Researcher: The target is the cytotoxic translational repressor of a toxin-antitoxin stability system from the DPANN group, possibly just one domain. The binder is an antibody Fv, numbered sequentially along each chain.

Target: MRIFFTKTSEKQISKLNLRFQDKILKTLEKFEIGEKVDLKKLKGKSDEYRIRVGGYRVILSIKDKDFLVTDVGKRENIYLIFL

Starting design: VH: EVQLQQSGAELVKPGASVKLSCKASGYTFTDYSMHWVKQRPGRGLEWIGRIVIHLNFIKYNEKFKSKATLTVDKPSSTAYMQLSSLTSEDSAVYYCARVDLDEDEFDEYWGQGTTLTVSS VL: QAVVTQESALTTSPGETVTLTCRSSTGAVIGPDDVNWVQEKPDHLFTGLIGGANNRAPGVPARFSGSLIGNKAALTITGAQTEDEAIYFCALSYGSEWVFGGGTKLTVL

The two are predicted to dock like this:
């Protein structure tokens, strides 16, 4: 399994304090190698997942056995994605 | 023992490009980030950028975004920085550094530096 | 553009306590994960000292400690040694980038 980033998610991560960038990226490394992370499948019409990293949420979608990181943000901002 | 062995001094002409290397040993290369730092004569350090090697996720200092290109070769445990369109302002010592800051733990290792001289 | 300010030079004596400071020109409050201290000795010998508020790198003597005081980060050497004569740089995380100070030359006489 491999993890890829959209341009949007790259920009979102790159704007964070460097410590939070590194924490999010380290959590994604754990997920890629099959270690346990705080993962949930999102309800709705899409095959999307959320990984919780502190006060941030990382949104991923399935793409051909791989995961695409589509959005990163605080909990309150992530709810706006589905409106 | 963690070691970062950098390539030897470079003397290049203005307008050229150069590719500096940083060979890591003593740890799992892909488990850590690599930073690059510029030091001009006298004093002062400038952070160039960081590559998260496993994910190939790169953050540049905006000043260096059009100057520097960070890459890695995972099989050889070697990080690279290419500097393009060289001018005298690029004459400096360049360092690679492995920095790992996680909650209550901190490690930081520096290469020995590579001196770049841009001279007509 | 943020500028990180350090004392240009400080002089101390063996056994004395000395504090080096590091602050952003914007006056922003420095968080515990926003600071890094590095020592430079002759021949470009760089040693990471402290990351975050007070996390010493392995092998760094306990006389080195970090702290945050308002909008400043501080490096304190309690009981300075002659081998502590060096240049000390701080880096602060600002705008998702690291910004180094100009460095403090510490002389131990």
């Amino acid at each position: 399994m491999r993890i890829f980033f959209t341009k949007t998610s790259e920009k979102q991560i790159s704007k964070l304090n460097l410590r939070f960038q590194d924490k999010i990226l380290k959590t994604l490394e754990k997920f890629e190698i099959g270690e346990k992370v705080d993962l949930k499948k999102l309800k709705g019409k899409s095959d999307e997942y959320r990984i919780r990293v502190g006060g941030y949420r990382v949104i991923l979608s399935i793409k051909d056995k791989d995961f695409l990181v589509t959005d990163v943000g605080k909990r309150e901002n992530i709810y706006l994605i589905f409106l | 023992e963690v070691q970062l062995q950098q390539s030897g001094a470079e003397l290049v002409k203005p307008g050229a490009s150069v590719k500096l290397s940083c060979k890591a040993s003593g740890y799992t290369f892909t488990d850590y980030s690599m930073h690059w730092v510029k030091q001009r004569p006298g004093r002062g350090l400038e952070w160039i950028g960081r590559i998260v090697i496993h994910l190939n996720f790169i953050k540049y200092n905006e000043k260096f975004k059009s100057k520097a290109t960070l890459t890695v070769d995972k099989p050889s445990s070697t990080a690279y920085m290419q500097l393009s369109s060289l001018t005298s302002e690029d004459s400096a010592v360049y360092y690679c550094a492995r920095v790992d800051l996680d909650e209550d733990e901190f490690d930081e290792y520096w290469g020995q530096g590579t001196t770049l001289t841009v001279s007509s | 553009q943020a500028v990180v300010t350090q004392e240009s030079a400080l002089t101390t004596s063996p056994g004395e306590t000395v504090t080096l400071t590091c602050r952003s020109s914007t006056g922003a409050v420095i968080g515990p994960d926003d600071v890094n201290w590095v020592q430079e000795k002759p021949d470009h010998l760089f040693t990471g000292l402290i990351g975050g508020a007070n996390n010493r790198a392995p092998g760094v003597p306990a006389r080195f400690s970090g702290s945050l005081i308002g909008n400043k980060a501080a490096l304190t050497i309690t009981g300075a040694q002659t081998e502590d004569e060096a240049i000390y740089f701080c880096a602060l995380s600002y705008g998702s980038e690291w910004v180094f100070g100009g460095g403090t030359k510490l002389t131990v006489l």

How does it sit?

Modeller: The structures and binding effects here are all computed predictions, not experimental observations. In CDR-H2, VH Val52, His54, Leu55 and Phe57 cover a patch formed by target Phe5, Glu10, Ile13, Leu25, Glu29 and Glu32. VH Arg50 reaches target Gln21 and Asp22. CDR-L1 and CDR-L3 meet the target from Ser14 to Arg19, including the Leu16–Asn17 loop, with VL Trp98 against target Leu18.

Researcher: What does VL Ser93→Asp do in CDR-L3?

Modeller: It is a large predicted gain and becomes the reference. The serine only grazes target Asn17 and Leu18. Aspartate rests against both, hydrogen-bonds to the backbone of Leu18 and Arg19, and forms a salt bridge with Arg19, as VL Asp34 now does too. A carboxylate plausibly suits the backbone NH groups exposed where a helix begins.

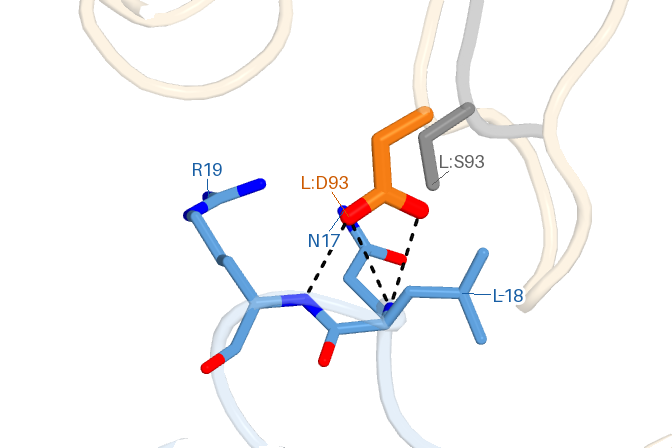
VL Ser93→Asp beside target Asn17, Leu18 and Arg19, with the old side chain gray, the new one orange and target residues blue. These views use one predicted model apiece and draw its polar contacts as dashes; only those that persist from model to model count as bonds in the text.

Researcher: And VL Asp33→Gln, in CDR-L1?

Modeller: It is predicted to be tolerated, without real benefit, so the reference stays. Both side chains lie against target Arg19, and glutamine adds a hydrogen bond to it. A negative charge seems dispensable here.

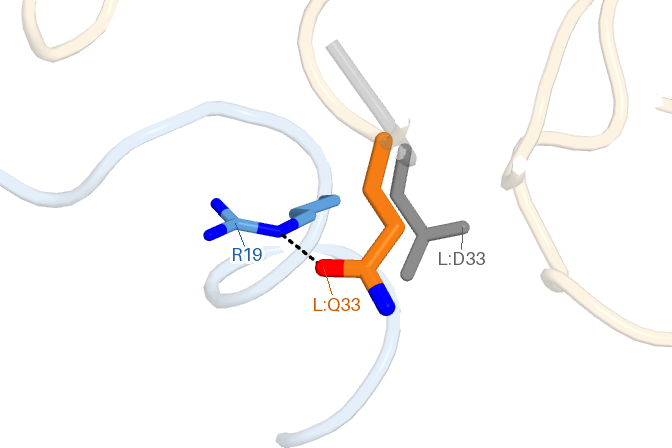
VL Asp33→Gln with target Arg19.

Researcher: What about VL Ser96→Gly, in CDR-L3?

Modeller: This mutant ranks higher and is carried forward, alongside VL Asp93. Serine leans on target Lys15, whereas glycine makes a backbone-to-backbone hydrogen bond with Leu16. VH Lys59 gains contact with target Ser14, and VH Leu101 with Leu18 and Arg19. In exchange, VL Asp34 loses its salt bridge, and VL Asp93 its packing on Leu18 and its bond to the Arg19 backbone. Glycine's flexibility may let the loops fit more closely.

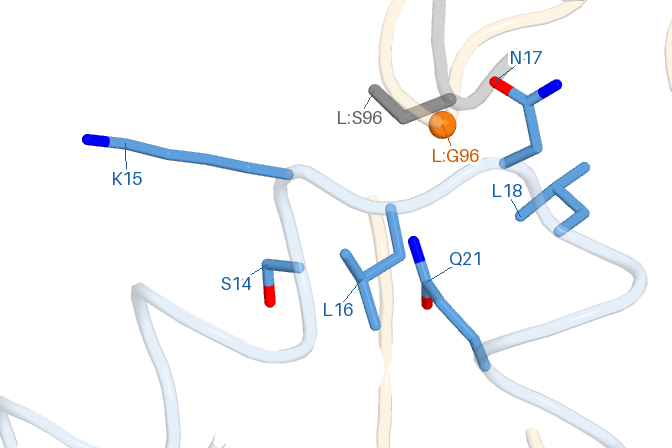
VL Ser96→Gly with target Ser14 through Leu18 and Gln21.

Researcher: Next door, how does VL Gly95→Gln fare?

Modeller: It is expected to hurt, and glycine stays. Either residue only skims target Ser14 through Asn17. VL Asp93 regains packing on target Leu18, while VL Asp33 loses contact with Phe20. These shifts don't clearly explain the result, though the loop may favor glycine's backbone freedom.

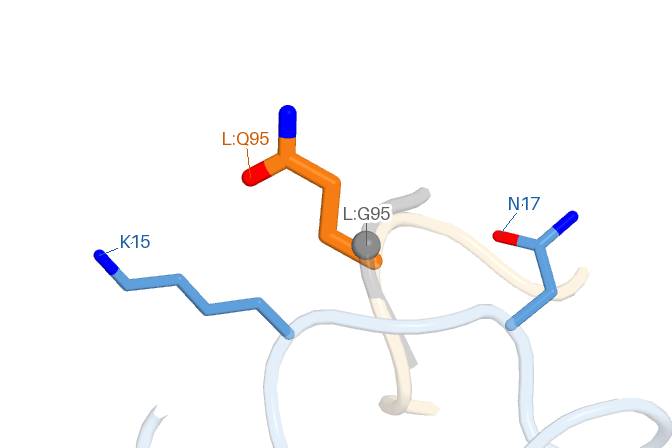
VL Gly95→Gln with target Lys15 and Asn17.

Researcher: What happens with VL Asp93→Asn?

Modeller: It ranks far lower. The reference's aspartate sits against target Asn17 and bonds to the Leu18 backbone, but the mutant has no reliable predicted pose, so its contacts can't be read. Asparagine is nearly the same shape, which suggests that the carboxylate matters.

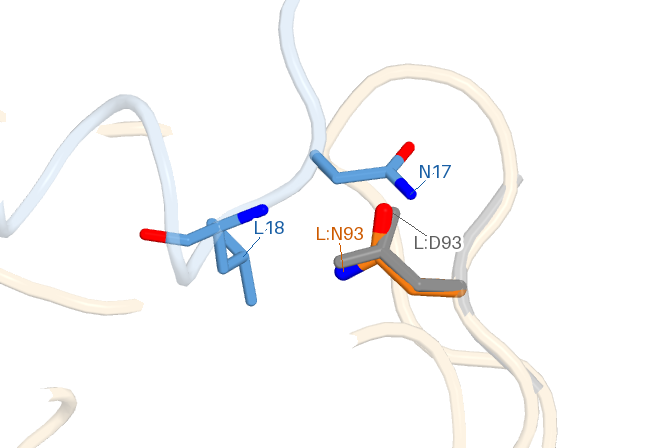
VL Asp93→Asn, laid onto the reference's pose, with target Asn17 and Leu18.

Researcher: And VL Asp93→Thr?

Modeller: That is a large predicted loss, so aspartate remains. Threonine hydrogen-bonds to target Asn17 but not to the Leu18 backbone. The bond between VL Gly96 and target Leu16 also goes, as does VH Leu101's contact with Leu18. Serine, asparagine and threonine all fall short, so a small, neutral polar group appears insufficient.

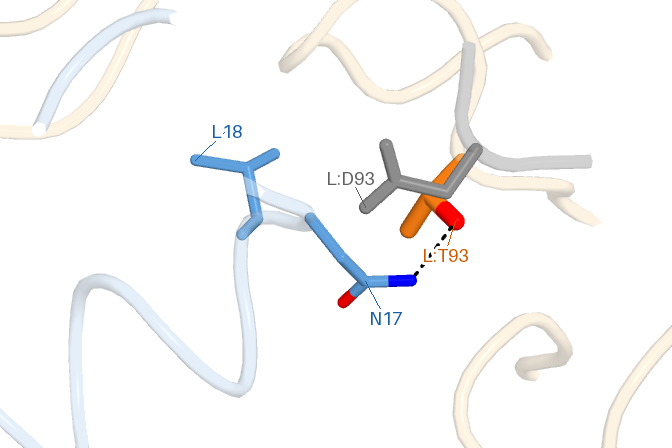
VL Asp93→Thr with target Asn17 and Leu18.

Researcher: In CDR-H2, what does VH Arg50→Glu do?

Modeller: It is predicted to weaken binding sharply. Arginine hydrogen-bonds to target Gln21 and forms a salt bridge with Asp22. With glutamate, the placement of the Fv is too uncertain to interpret. Putting an acid opposite Asp22 would probably turn attraction into repulsion.

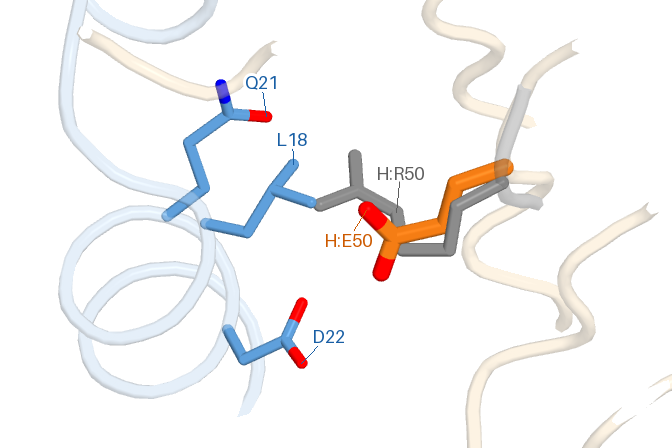
VH Arg50→Glu, laid onto the reference's pose, with target Leu18, Gln21 and Asp22.

Researcher: How about VH Lys59→Arg, in the same CDR?

Modeller: It ranks about level, and the reference keeps lysine. Both residues touch target Ser14 and hydrogen-bond to its backbone. Arginine also reaches Leu18, to no evident advantage. Either long, basic side chain seems to serve.

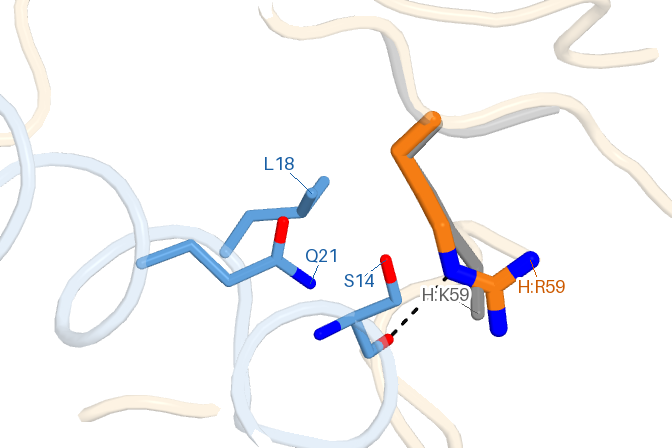
VH Lys59→Arg with target Ser14, Leu18 and Gln21.

Researcher: Back in CDR-L3, what about VL Gly96→Ala?

Modeller: The mutation is predicted to be damaging. Alanine gives up the backbone bond to target Leu16 and leans on Lys15, much as serine does. VH Lys59 also loses its packing against target Ser14. Even a methyl group apparently obstructs the fit that glycine allows.

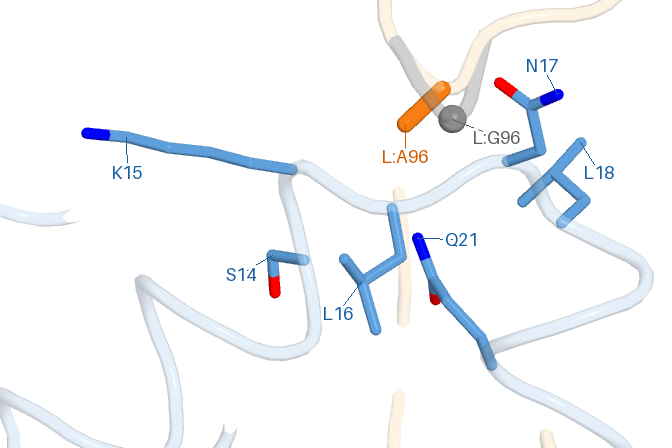
VL Gly96→Ala with target Ser14 through Leu18 and Gln21.

Researcher: And VH Phe57→Leu, in CDR-H2?

Modeller: It ranks much lower. The ring spans target Phe5, Glu10, Ile13 and Leu25, while leucine keeps only Glu10. VH Leu55 picks up target Phe5, but VH Arg50 loses its salt bridge, and VH Asp100 ends up near the like-charged target Asp22. The broad ring probably both fills this patch and steadies the surrounding interface.

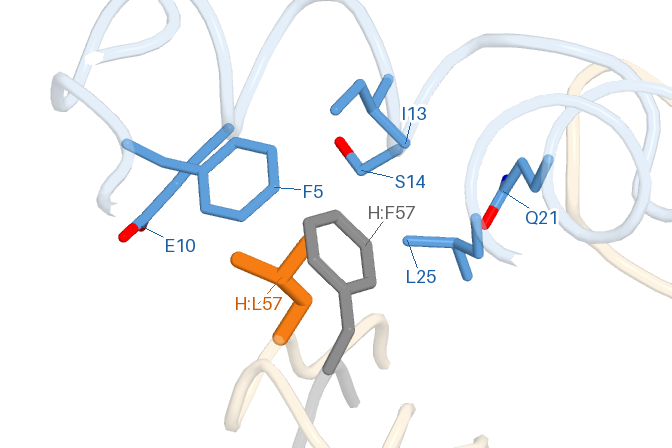
VH Phe57→Leu with target Phe5, Glu10, Ile13, Ser14, Gln21 and Leu25.

Researcher: What does VH Arg50→Ser give?

Modeller: A large predicted loss. No trustworthy pose emerges, but serine is presumably too short to replace arginine's links to target Gln21 and Asp22. Since serine is neutral, repulsion cannot be the whole story at this position.

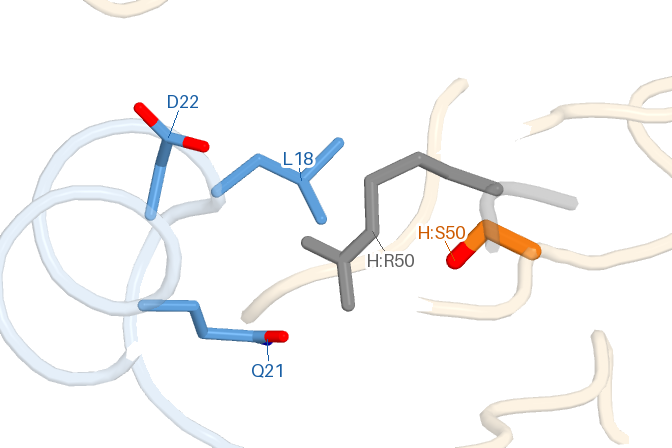
VH Arg50→Ser, laid onto the reference's pose, with target Leu18, Gln21 and Asp22.

Researcher: How does VL Asp34→Phe fare in CDR-L1?

Modeller: Predicted binding is essentially unchanged, and aspartate is retained. Its hydrogen bond to target Asn17 gives way to ring packing against the same residue, apparently an even trade.

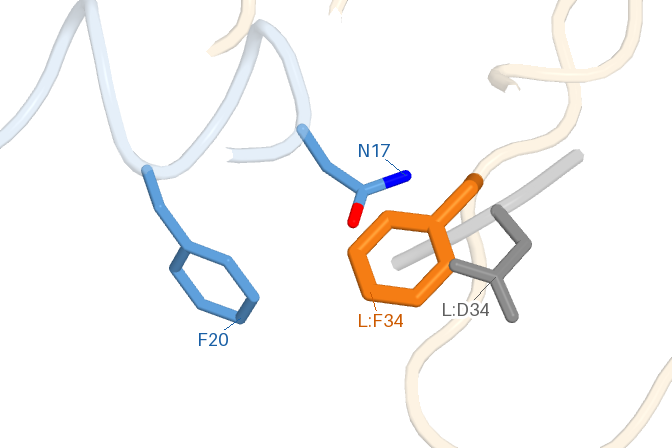
VL Asp34→Phe with target Asn17 and Phe20.

Researcher: And VH Arg50→Ala?

Modeller: It is expected to hurt badly. Alanine makes no lasting contact, so the links to target Gln21 and Asp22 disappear. VH Leu101 moves against Asp22, but the acidic VH Asp100 also comes close to it, and framework residue VH Trp47 loses target Leu18. Together, the substitutions suggest this site needs arginine's reach and positive charge.

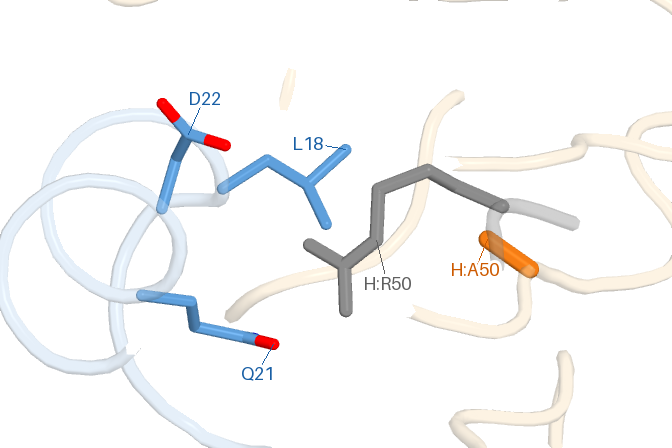
VH Arg50→Ala with target Leu18, Gln21 and Asp22.

Researcher: What about VL Asp33→Tyr?

Modeller: It is predicted to be advantageous and joins the reference. Aspartate contacts target Arg19 and Phe20 and forms a salt bridge with Arg19, while tyrosine merely brushes Asn17. The new contacts arise nearby: the VL Pro32 backbone bonds to target Asn17, VL Asp34 recovers its salt bridge with Arg19, and VL Asp93 packs against Leu18 again. The benefit may come from resettling the loop. Removing the charge is unlikely to be enough, since glutamine brings no gain.

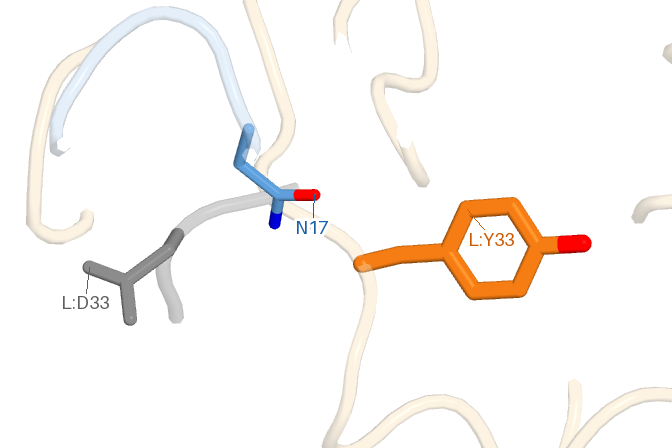
VL Asp33→Tyr, with the old binder laid onto the new pose, beside target Asn17.

Researcher: And VL Tyr94→Trp, in CDR-L3?

Modeller: That mutant ranks far lower, so tyrosine stays. Tyrosine has only a glancing contact with target Asn17, and tryptophan holds none consistently. VL Tyr33 gains contact with target Arg19, but VL Pro32 loses its bond to Asn17, and VH Leu101 loses Leu18 and Arg19. The larger ring may disturb how the loops sit together.

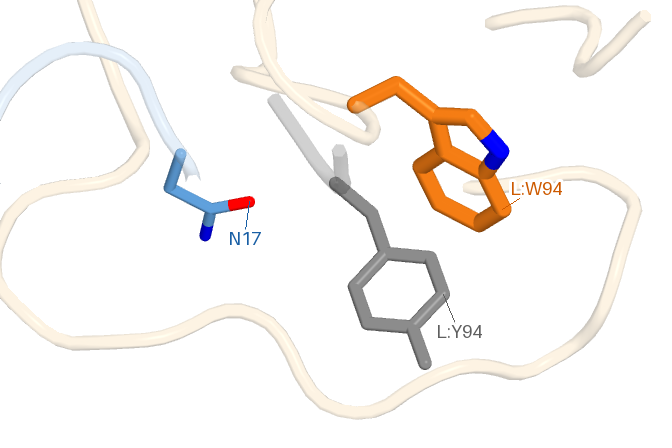
VL Tyr94→Trp with target Asn17.

Researcher: Which design comes out best overall?

Modeller: The one carrying VL Asp33→Tyr + Ser93→Asp + Ser96→Gly. It ranks far higher than the start, and its interface is predicted with confidence.

Final design: VH: EVQLQQSGAELVKPGASVKLSCKASGYTFTDYSMHWVKQRPGRGLEWIGRIVIHLNFIKYNEKFKSKATLTVDKPSSTAYMQLSSLTSEDSAVYYCARVDLDEDEFDEYWGQGTTLTVSS VL: QAVVTQESALTTSPGETVTLTCRSSTGAVIGPYDVNWVQEKPDHLFTGLIGGANNRAPGVPARFSGSLIGNKAALTITGAQTEDEAIYFCALDYGGEWVFGGGTKLTVL

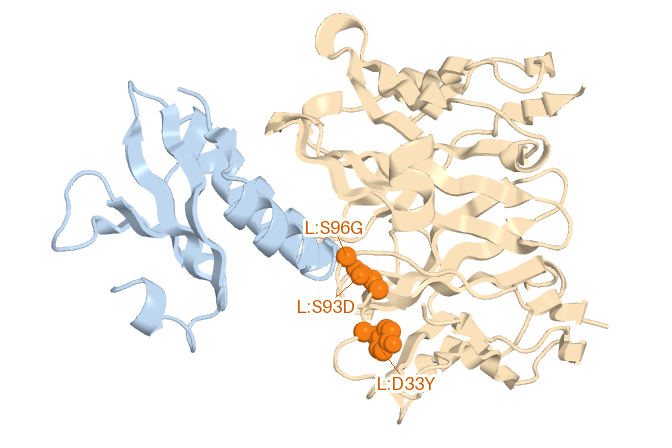
The whole final complex, with the target pale blue, the binder pale orange and the side chains that differ from the start as orange spheres.

Researcher: What does this target want from a binder?

Modeller: The predictions favor an aspartate at VL 93 to engage the backbone around target Leu18, an arginine at VH 50 for Gln21 and Asp22, and a broad aromatic ring at VH 57 over Phe5, Ile13 and Leu25. Near the target's Leu16–Asn17 loop, they prefer glycine at VL 95 and 96, which lets the binder's backbone do the bonding. Tyrosine is favored at VL 33 and 94, probably for shaping the loops. There is more latitude at VH 59, which accepts lysine or arginine, and at VL 34, which accepts aspartate or phenylalanine, at least before VL Tyr33 is added. The predictions argue against neutralizing VL Asp93, shortening VH Arg50 or reversing its charge, shrinking VH Phe57, and adding bulk at VL 94 through 96.